# Exploring antibody substitutions against a glutathione transferase

The target was glutathione transferase from Panheteroptera: MVVKVTYFAMTGLGEPIRLMLAVTKTEFEDIRLNKEQWRKLKPTLKSPHLPMLEMDGRTLFQSLSISRYLARKHGLSGSNEEEDLDIDMTADTLEDMRRNVIVHYYQPDSEERNKGLKKSIEETIPFYLKLFEKQLEENNGYLAAGKLTWADIWFLSHSDYLSSLMGQDLLVNFPKLKKHQEALRGLPGIKEYLAKRPPHPQDHRVFFN

The starting antibody Fv, numbered sequentially along each chain, was: VH: EVQLQESGPSLVKPSQTLSLTCSVTGDSITNGWWSWIRKFPGNKLEYMGYIRKGDRTFYHPSLKSRISITRDTSKNQYYLQLNSVTTEDTATYYCASLWRGVWGAGTTVTVSS VL: DIVLTQSPATLSVTPGDSVSLSCRASQSIIVILHWYQQKSHESPRLLIKYAESLESGIPSRFSGSGSGTDFTLSINSVETEDFGMYFCQQDLSRPFTFGGGTKLEIK

Folding the sequences together gives this model.
Amino acid sequence: MVVKVTYFAMTGLGEPIRLMLAVTKTEFEDIRLNKEQWRKLKPTLKSPHLPMLEMDGRTLFQSLSISRYLARKHGLSGSNEEEDLDIDMTADTLEDMRRNVIVHYYQPDSEERNKGLKKSIEETIPFYLKLFEKQLEENNGYLAAGKLTWADIWFLSHSDYLSSLMGQDLLVNFPKLKKHQEALRGLPGIKEYLAKRPPHPQDHRVFFN
Amino acid sequence: EVQLQESGPSLVKPSQTLSLTCSVTGDSITNGWWSWIRKFPGNKLEYMGYIRKGDRTFYHPSLKSRISITRDTSKNQYYLQLNSVTTEDTATYYCASLWRGVWGAGTTVTVSS
Amino acid sequence: DIVLTQSPATLSVTPGDSVSLSCRASQSIIVILHWYQQKSHESPRLLIKYAESLESGIPSRFSGSGSGTDFTLSINSVETEDFGMYFCQQDLSRPFTFGGGTKLEIK
Repeated sequence: MVVKVTYFAMTGLGEPIRLMLAVTKTEFEDIRLNKEQWRKLKPTLKSPHLPMLEMDGRTLFQSLSISRYLARKHGLSGSNEEEDLDIDMTADTLEDMRRNVIVHYYQPDSEERNKGLKKSIEETIPFYLKLFEKQLEENNGYLAAGKLTWADIWFLSHSDYLSSLMGQDLLVNFPKLKKHQEALRGLPGIKEYLAKRPPHPQDHRVFFN
Repeated sequence: EVQLQESGPSLVKPSQTLSLTCSVTGDSITNGWWSWIRKFPGNKLEYMGYIRKGDRTFYHPSLKSRISITRDTSKNQYYLQLNSVTTEDTATYYCASLWRGVWGAGTTVTVSS
Repeated sequence: DIVLTQSPATLSVTPGDSVSLSCRASQSIIVILHWYQQKSHESPRLLIKYAESLESGIPSRFSGSGSGTDFTLSINSVETEDFGMYFCQQDLSRPFTFGGGTKLEIK
């Protein structure tokens, strides 16, 4: 049975699933759609949601739920309820950062959009990254639980995605987060996946206009 | 640059309490996860437990009834207490930061009457 | 508890030989397996993290491979300073556990 991930031809919310499958050394078909391919596929599906994971005879959706499921299946979750709470708070905070940035990025070109992007780079993103830098200090180089968990993979995905949207390395002034990112990119499975991953789109809005 | 050094008695009588100190230099123990590990005769290693921020601990289930790990952040030291020892607790005891890959030199403790 | 089983218990070799040490986990630990070396009268030294990632300062004759339950540490052309004990360790699941060790000794 072939594990399949279906998402747009970008990182976005598909990437956490791809990275989780990569780090767990799970073979998968990485299906990357353009806008027209999705329009054609969507009406043929009973549950037309992206990202979509086909695994073990099931069709799964919701990137956060899928990430948590794969983590529990492979031991990349907390060792108790308190650690799972810390992981969930981290993931939810990462989602807040993502949402507060993408609300500006996915607008048509305008002065308003430019102001939002500037605020994202100068204020919004640094606010959250300072919190995560401190979290690494408190968790001995991990975001939660003092060991590798899906919170780290979630961060890897989101920081890479937002850097691609902003057109710059958002971690350049956060040396602990940068070291963390480099360590995760070097993990077996992830390293091989990243070597084969297509380059980021020049303009991610092409999937939604 | 982080260094750990164990200290304590080399001989403890059965039924007594084994108490060891780990002195840490080069970093504060306020954050991070600070472990105790022991190596038995025959070279078998056992992860005993850790202490971390907020004085939160984890203990190996087989030791849970007799082990205590504590710390004094003002001295940058953390401690192992193992109650009701037997000859089977004879081992070399290490303090360690496993995430850094840094271990102390170890201290050999013999439990004998 | 995740049990790590190392084999062989003892490996007797001549300097220049190439060797492989095995570590098998009682359940999948994906790639969360680390290798340590311990020479006589020394503390353990981290060689490899996450099955394959060679630590800074460790000679390139050391390499690691494996995932899931079966892992291998390889030493290409053993040198005299390589004799000692080798342990695998997992920190995916608590309690963190070590393998029983492989003694690499001169023939």

Every structure and binding outcome here came from computation, and none was measured.

## VH Tyr50Arg and VL Val31Leu

VH Tyr50, in CDR-H2, only grazed the target's Glu83, while VL Val31, in CDR-L1, rested against Lys25 and Pro188. For this mutant, predicted affinity fell sharply relative to the starting design. No reliable bound structure emerged, so neither substitution could be singled out.

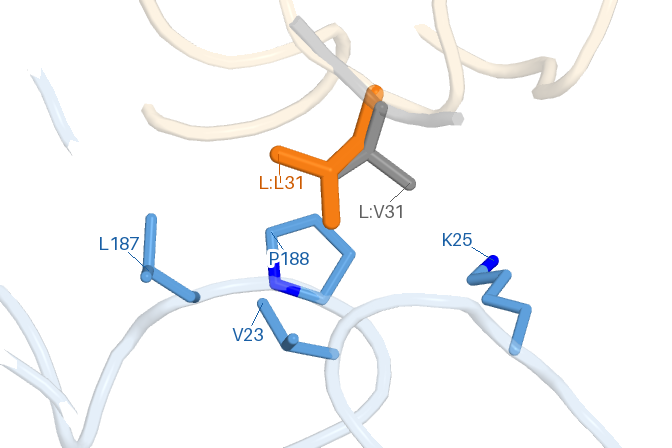
VL Val31Leu beside the target's Val23, Lys25, Leu187 and Pro188, with the old side chain gray, the new one orange and target residues blue. In every panel, a dashed line is a polar contact in that particular model; only those that persist from model to model count as bonds in the text.

## VL Val31Arg and VL Leu92Phe

VL Val31 changed again, together with VL Leu92 in CDR-L3, which lay against the target's Gly75 and Leu76 and hydrogen-bonded through its backbone to Lys147. The mutant was expected to bind far less tightly than the starting design. Its placement was uncertain, but arginine may have been repelled by the target's Lys25, and both new side chains needed more room.

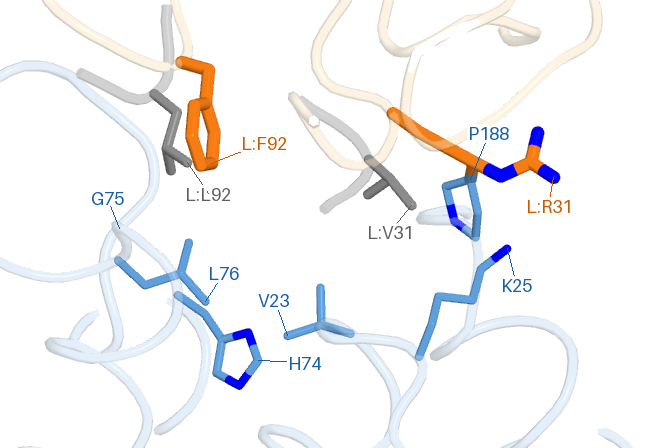
VL Leu92Phe and VL Val31Arg with the target's Lys25, Gly75, Leu76 and Pro188.

## VH Trp99Thr and VL Leu92Phe

The same VL Leu92Phe was paired with a change at VH Trp99, whose CDR-H3 ring covered the target's Asn140, Tyr142 and Gly146. After these substitutions, the binder showed a large predicted loss in affinity, with no dependable docking arrangement. Threonine could hardly replace so broad a ring, although the phenylalanine may also have contributed.

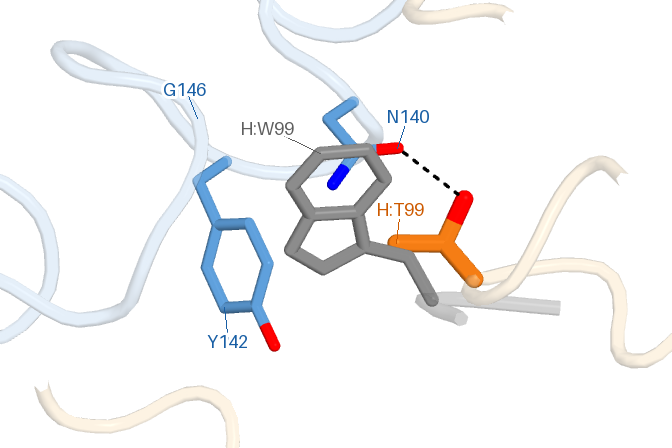
VH Trp99Thr near the target's Asn140, Tyr142 and Gly146.

## VH Asn31Ser and VL Arg94Gln

VH Asn31, in CDR-H1, touched the target's Glu138. VL Arg94, in CDR-L3, formed a salt bridge with Glu83 and hydrogen bonds to Ser79 and the Ala145 backbone. Predicted affinity stayed about level, and the starting design was retained.

Serine still touched Glu138, while glutamine kept only packing against Ser79. The arginine's polar contacts therefore seemed dispensable, perhaps because water competes well for such partners.

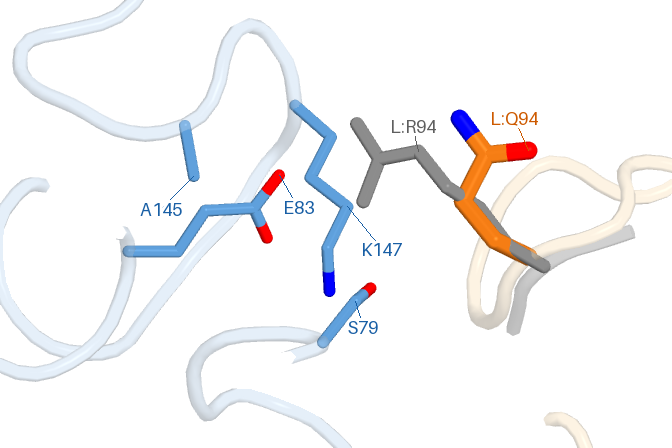
VL Arg94Gln with the target's Ser79, Glu83, Ala145 and Lys147.

## VL Tyr50Ser and VL Leu92Val

VL Tyr50, in CDR-L2, hydrogen-bonded to the target's Tyr142 and leaned on Leu187, while VL Leu92 met Gly75 and Leu76. This mutant was predicted to bind much more weakly than the starting design, and the complex could not be modelled with confidence. Both side chains shrank, plausibly leaving hydrophobic surface uncovered.

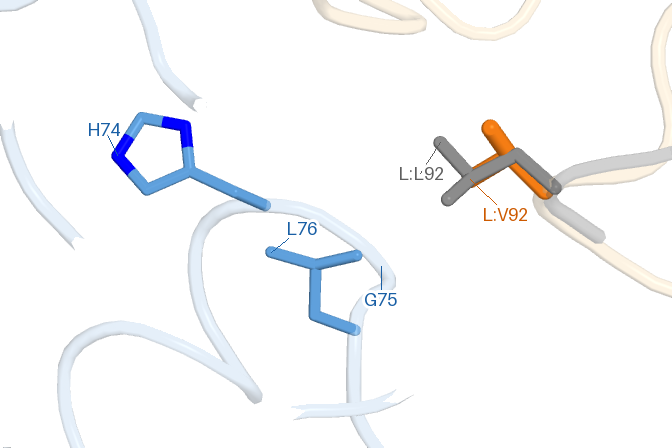
VL Leu92Val beside the target's His74, Gly75 and Leu76.

## VH Gly32Asn and VL Ser93Arg

VH Gly32 brushed the target's Glu137, Glu138 and Asn140, and VL Ser93 had no steady partner. With both replaced, the binder showed a predicted gain in affinity and became the best design so far.

The asparagine lightly touched Glu137, Asn140 and Gly141, and the arginine skimmed the target from Arg72 to Gly75. Nearby, VH Trp33 gained a hydrogen bond to the Glu138 backbone and VL Phe96 met Lys147, although VH Trp99 left Tyr142 and VL Arg94 lost its Ser79 hydrogen bond. The benefit may have come indirectly, through repositioned loops.

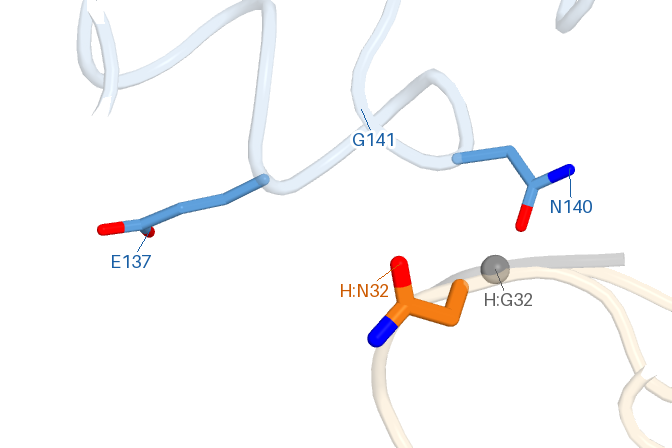
VH Gly32Asn near the target's Glu137, Asn140 and Gly141.

## VL Asp91Asn and VL Arg94Met

VL Asp91 was at the fringe of the target's Lys147, and VL Arg94 still engaged Ser79, Glu83 and Ala145. Computed affinity dropped steeply relative to the best design so far.

Asparagine stayed near Lys147, and methionine retained only Ser79. VH Arg56 gained a salt bridge to Asp86, but the new contacts of VH Trp33 and VL Phe96 vanished. Since glutamine had been tolerated at VL 94, losing the Glu83 salt bridge seemed an insufficient explanation. Removing a negative charge near Lys147 may have mattered, as may methionine's fit.

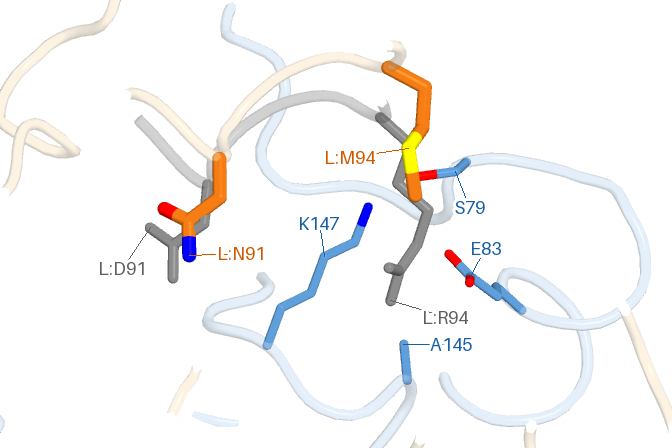
VL Arg94Met and VL Asp91Asn with the target's Ser79, Glu83, Ala145 and Lys147.

## VL Ile32Leu and VL Tyr50Arg

VL Ile32 just reached the target's Leu148, and VL Tyr50 held Tyr142 and Leu187. The mutant was expected to bind far less tightly than the best design so far. No trustworthy complex was obtained, but a charged, flexible arginine was probably a poor match for this largely hydrophobic patch.

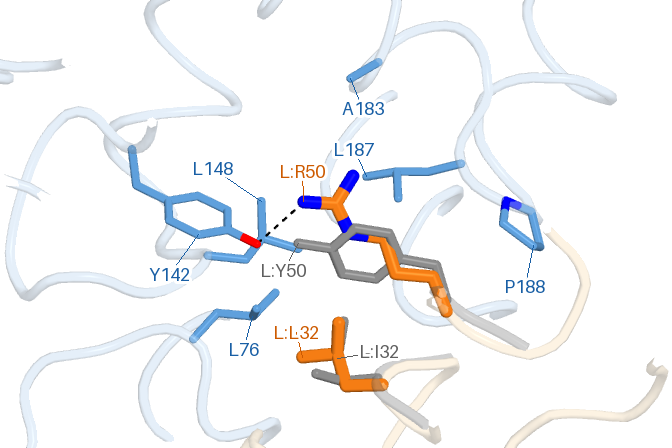
VL Tyr50Arg and VL Ile32Leu near the target's Tyr142, Leu148, Leu187 and Pro188.

## VH Trp33Phe and VL Phe96Leu

VH Trp33, in CDR-H1, covered the target's Asn140, Ala145 and Gly146 and hydrogen-bonded to the Glu138 backbone. VL Phe96 rested on Lys147. These substitutions brought a predicted gain in affinity, and both were carried forward.

Phenylalanine gave up the Glu138 bond but added packing on Asn139 and a backbone hydrogen bond to Asn140. The leucine had no lasting contact. VH Asn32 now bonded to the Glu137 backbone, VH Arg52 to Asn139, and VH Arg56 paired with Asp86, while VH Lys53 moved away from the like-charged Lys134. The smaller ring may have let VH settle closer to the target loop.

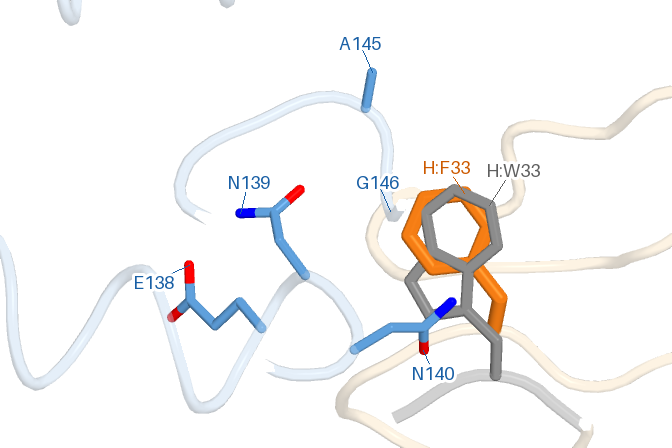
VH Trp33Phe against the target's Glu138, Asn139, Asn140, Ala145 and Gly146.

## VL Ile30Val and VL Arg93Gly

VL Ile30 spanned the target's Thr24 and Leu76, while VL Arg93 lightly touched Lys73, His74 and Gly75. Predicted affinity fell relative to the best design so far.

Valine reached Thr24 but not Leu76, glycine made no steady contact, and VH Lys53 was again close to Lys134. Lost hydrophobic packing or a looser CDR-L3 could each have been responsible.

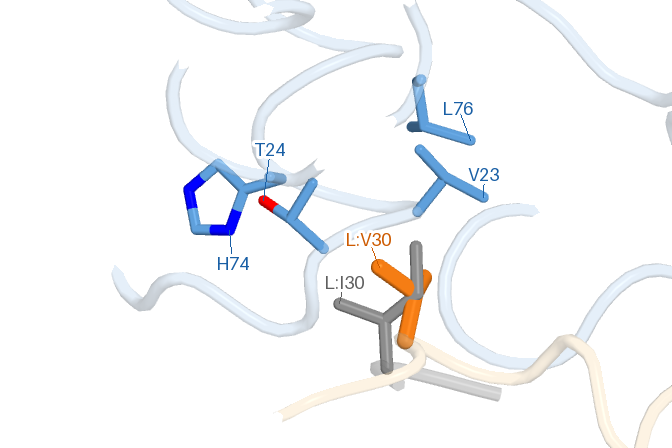
VL Ile30Val beside the target's Val23, Thr24, His74 and Leu76.

## VL Leu92Ile and VL Arg94Leu

VL Leu92 still lay on the target's Gly75 and Leu76. VL Arg94 engaged Ser79, Glu83 and Ala145, but also pressed against the positively charged Lys147. The mutant was predicted to bind more tightly, and it became the best design so far.

Isoleucine kept Gly75 and the backbone bond to Lys147 while releasing Leu76. Leucine packed on Ser79 and hydrogen-bonded to it through the backbone. VH Arg52 gained a salt bridge with Asp86, though VH Tyr50 lost a hydrogen bond to Glu83 and VH Lys53 neared Lys134. Relief of repulsion may have helped, but earlier mutants had also removed that arginine without benefit, so shape probably mattered too.

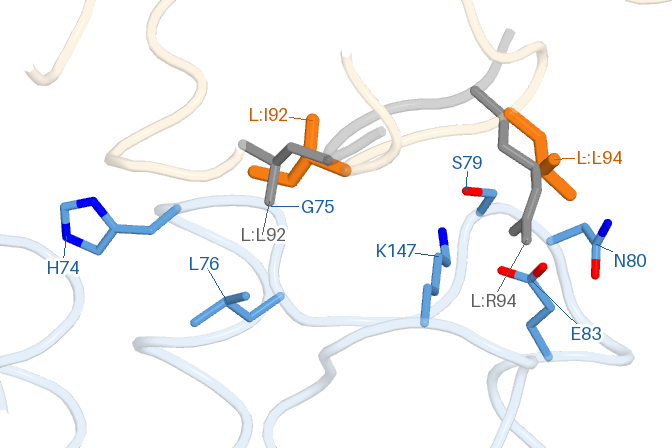
VL Arg94Leu and VL Leu92Ile with the target's Gly75, Leu76, Ser79, Glu83 and Lys147.

## VH Asn31Lys and VL Tyr50Pro

VH Asn31 sat against the target's Glu137 and Glu138. VL Tyr50 now packed on Tyr142, Leu148 and Leu187, keeping its hydrogen bond. After the substitutions, the binder suffered a large predicted loss in affinity and had no well-defined bound position. Lysine might have suited the glutamates, but proline removed the aromatic ring and could have distorted CDR-L2.

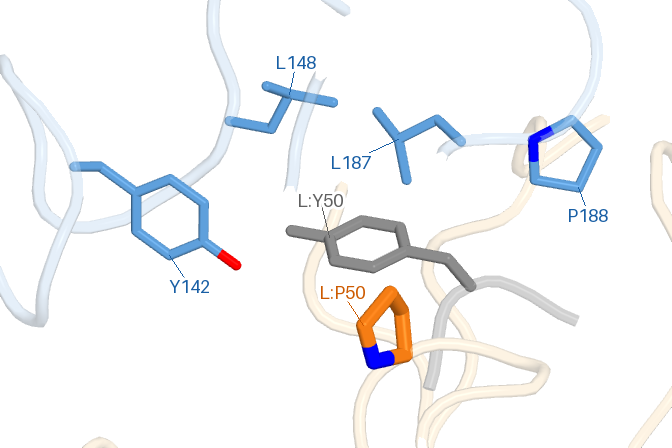
VL Tyr50Pro near the target's Tyr142, Leu148, Leu187 and Pro188.

## VH Phe33Trp and VL Leu94Phe

VH Phe33 lay along the target's Asn139, Asn140, Ala145 and Gly146, and VL Leu94 held Ser79. Modelled affinity declined relative to the best design so far.

Tryptophan recovered its Glu138 backbone bond but lost Asn139, as did VH Arg52. The new phenylalanine kept the backbone bond to Ser79 but packed on Lys147 instead, and VL Ile92 lost its bond to that lysine. Either larger ring may have displaced its neighbors.

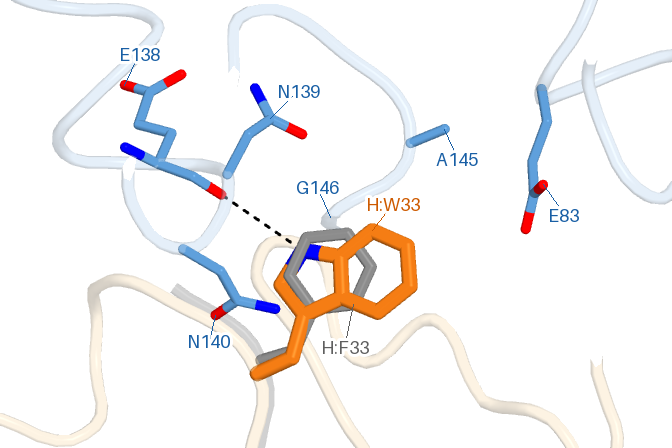
VH Phe33Trp with the target's Glu138, Asn139, Asn140, Ala145 and Gly146.

## VL Tyr50Val and VL Ser53Tyr

VL Tyr50 occupied the patch formed by the target's Tyr142, Leu148 and Leu187, while VL Ser53 only skirted Gly186. This mutant was expected to bind far more weakly than the best design so far, and no convincing complex appeared. Valine offered neither tyrosine's reach nor its hydroxyl, and a tyrosine farther along the loop apparently could not compensate.

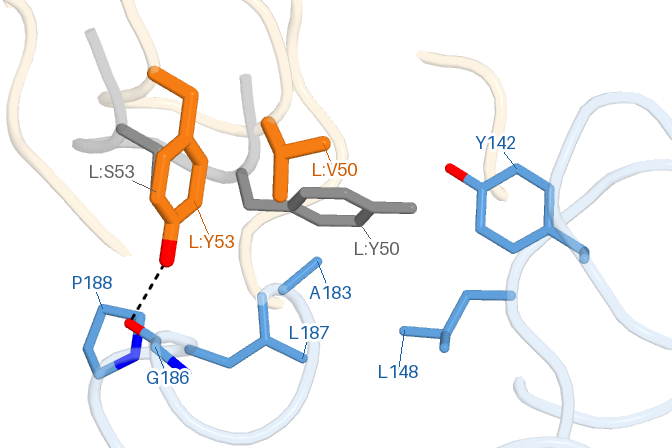
VL Tyr50Val and VL Ser53Tyr near the target's Tyr142, Leu148, Gly186 and Leu187.

## VH Arg52Val and VL Leu94Met

VH Arg52, in CDR-H2, linked the target's Asp86 and Asn139 through a salt bridge and a hydrogen bond, and VL Leu94 sat on Ser79. Replacing them caused a large predicted loss in affinity.

Valine found no stable partner, and methionine hardly reached Ser79. VH Phe33 let go of Asn140 and VH Asn31 of Glu137, while VH Tyr50 and VH Trp99 gained hydrogen bonds to Glu83 and the Gly146 backbone. The arginine may have been steadying VH, though methionine at VL 94 had now featured in two steep declines.

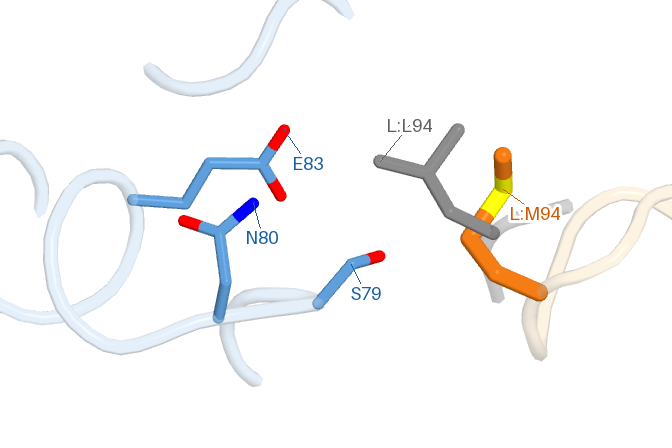
VL Leu94Met beside the target's Ser79, Asn80 and Glu83.

## VH Phe33Trp and VL Arg93Ser

VH Phe33 was changed again, this time with VL Arg93, which now hydrogen-bonded to the backbone of the target's Gly78. Predicted affinity fell relative to the best design so far.

Serine only brushed Ser79 and Lys147. Tryptophan again bonded to Glu138 and missed Asn139, while VH Arg52 lost its bond to Asn139 and VH Trp99 its bond to Asn140. The recurring loss at Asn139 suggested that the bigger ring interfered there.

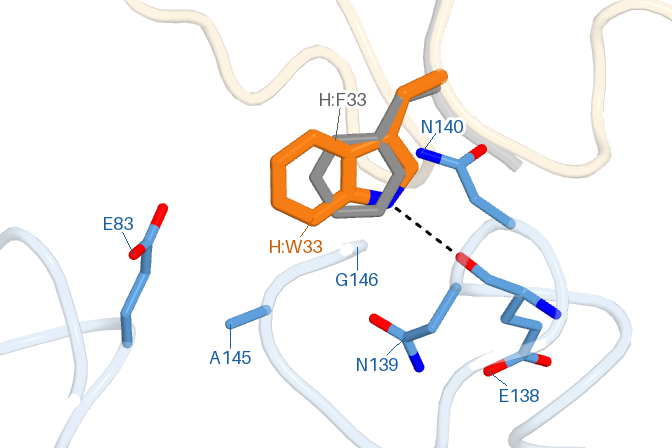
VH Phe33Trp against the target's Glu138, Asn139, Asn140, Ala145 and Gly146.

## VH Phe33Leu and VL Arg93Met

The same positions changed, with VH Phe33 starting on the target's Asn139, Asn140, Ala145 and Gly146, and VL Arg93 on Gly78. The mutant was predicted to bind much less tightly than the best design so far.

Leucine made only glancing contact with Asn140, as did methionine with Lys147. VH Asn32 lost Asn140 and VH Asn31 lost Glu137. A flat ring at VH 33 probably helped seat CDR-H1, though the missing Gly78 bond may also have counted.

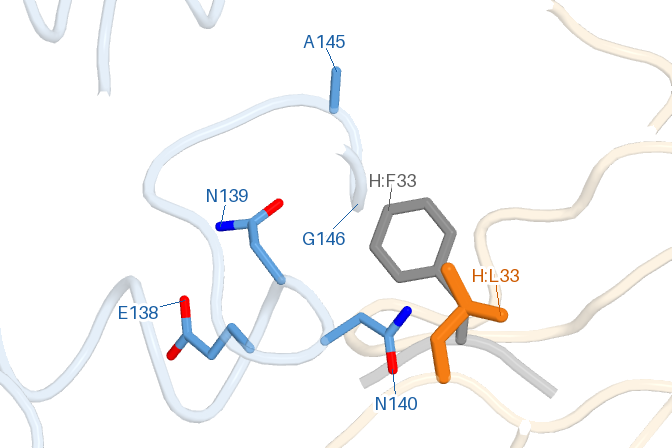
VH Phe33Leu near the target's Glu138, Asn139, Asn140, Ala145 and Gly146.

## What this target wants from a binder

The best design overall carried VH Gly32Asn and Trp33Phe, plus VL Leu92Ile, Ser93Arg, Arg94Leu and Phe96Leu. Its interface was confidently modelled, and its predicted binding was far stronger than that of the starting design.

Its sequence was: VH: EVQLQESGPSLVKPSQTLSLTCSVTGDSITNNFWSWIRKFPGNKLEYMGYIRKGDRTFYHPSLKSRISITRDTSKNQYYLQLNSVTTEDTATYYCASLWRGVWGAGTTVTVSS VL: DIVLTQSPATLSVTPGDSVSLSCRASQSIIVILHWYQQKSHESPRLLIKYAESLESGIPSRFSGSGSGTDFTLSINSVETEDFGMYFCQQDIRLPLTFGGGTKLEIK

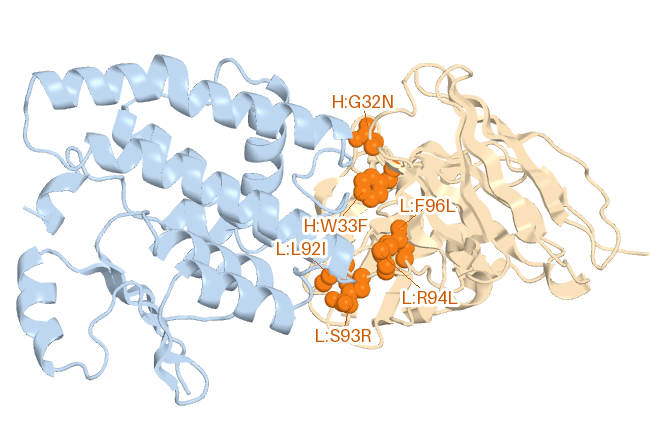
The final complex, with the target pale blue, the binder pale orange and side chains that differ from the start as orange spheres.

Substitutions always came in pairs, so preferences at single positions remained inferences. Along the target's stretch from Glu137 to Gly146, the predictions favored a hydrogen-bonding asparagine at VH 32, phenylalanine over tryptophan or leucine at VH 33, and retention of VH Trp99. Positive side chains met the acidic residues, with VH Arg52 and Arg56 at Asp86, VH Arg56 also at Glu82, and VH Lys53 at Glu138.

In VL, the predictions favored Tyr50 against the target's Tyr142, Leu148 and Leu187, since every mutant replacing it lost a reliable bound structure. They also favored VL Ile30 reaching Leu76 and a compact VL Val31 beside Lys25 and Pro188. CDR-L3 fared best with branched hydrophobic residues at VL 92 and 94, whose backbones bonded to the target's Lys147 and Ser79, and with VL Arg93 reaching Gly78.

The predictions argued against enlarging VL 31, placing phenylalanine at VL 92, using methionine or phenylalanine at VL 94, and removing the charge from VL Asp91 or VH Arg52.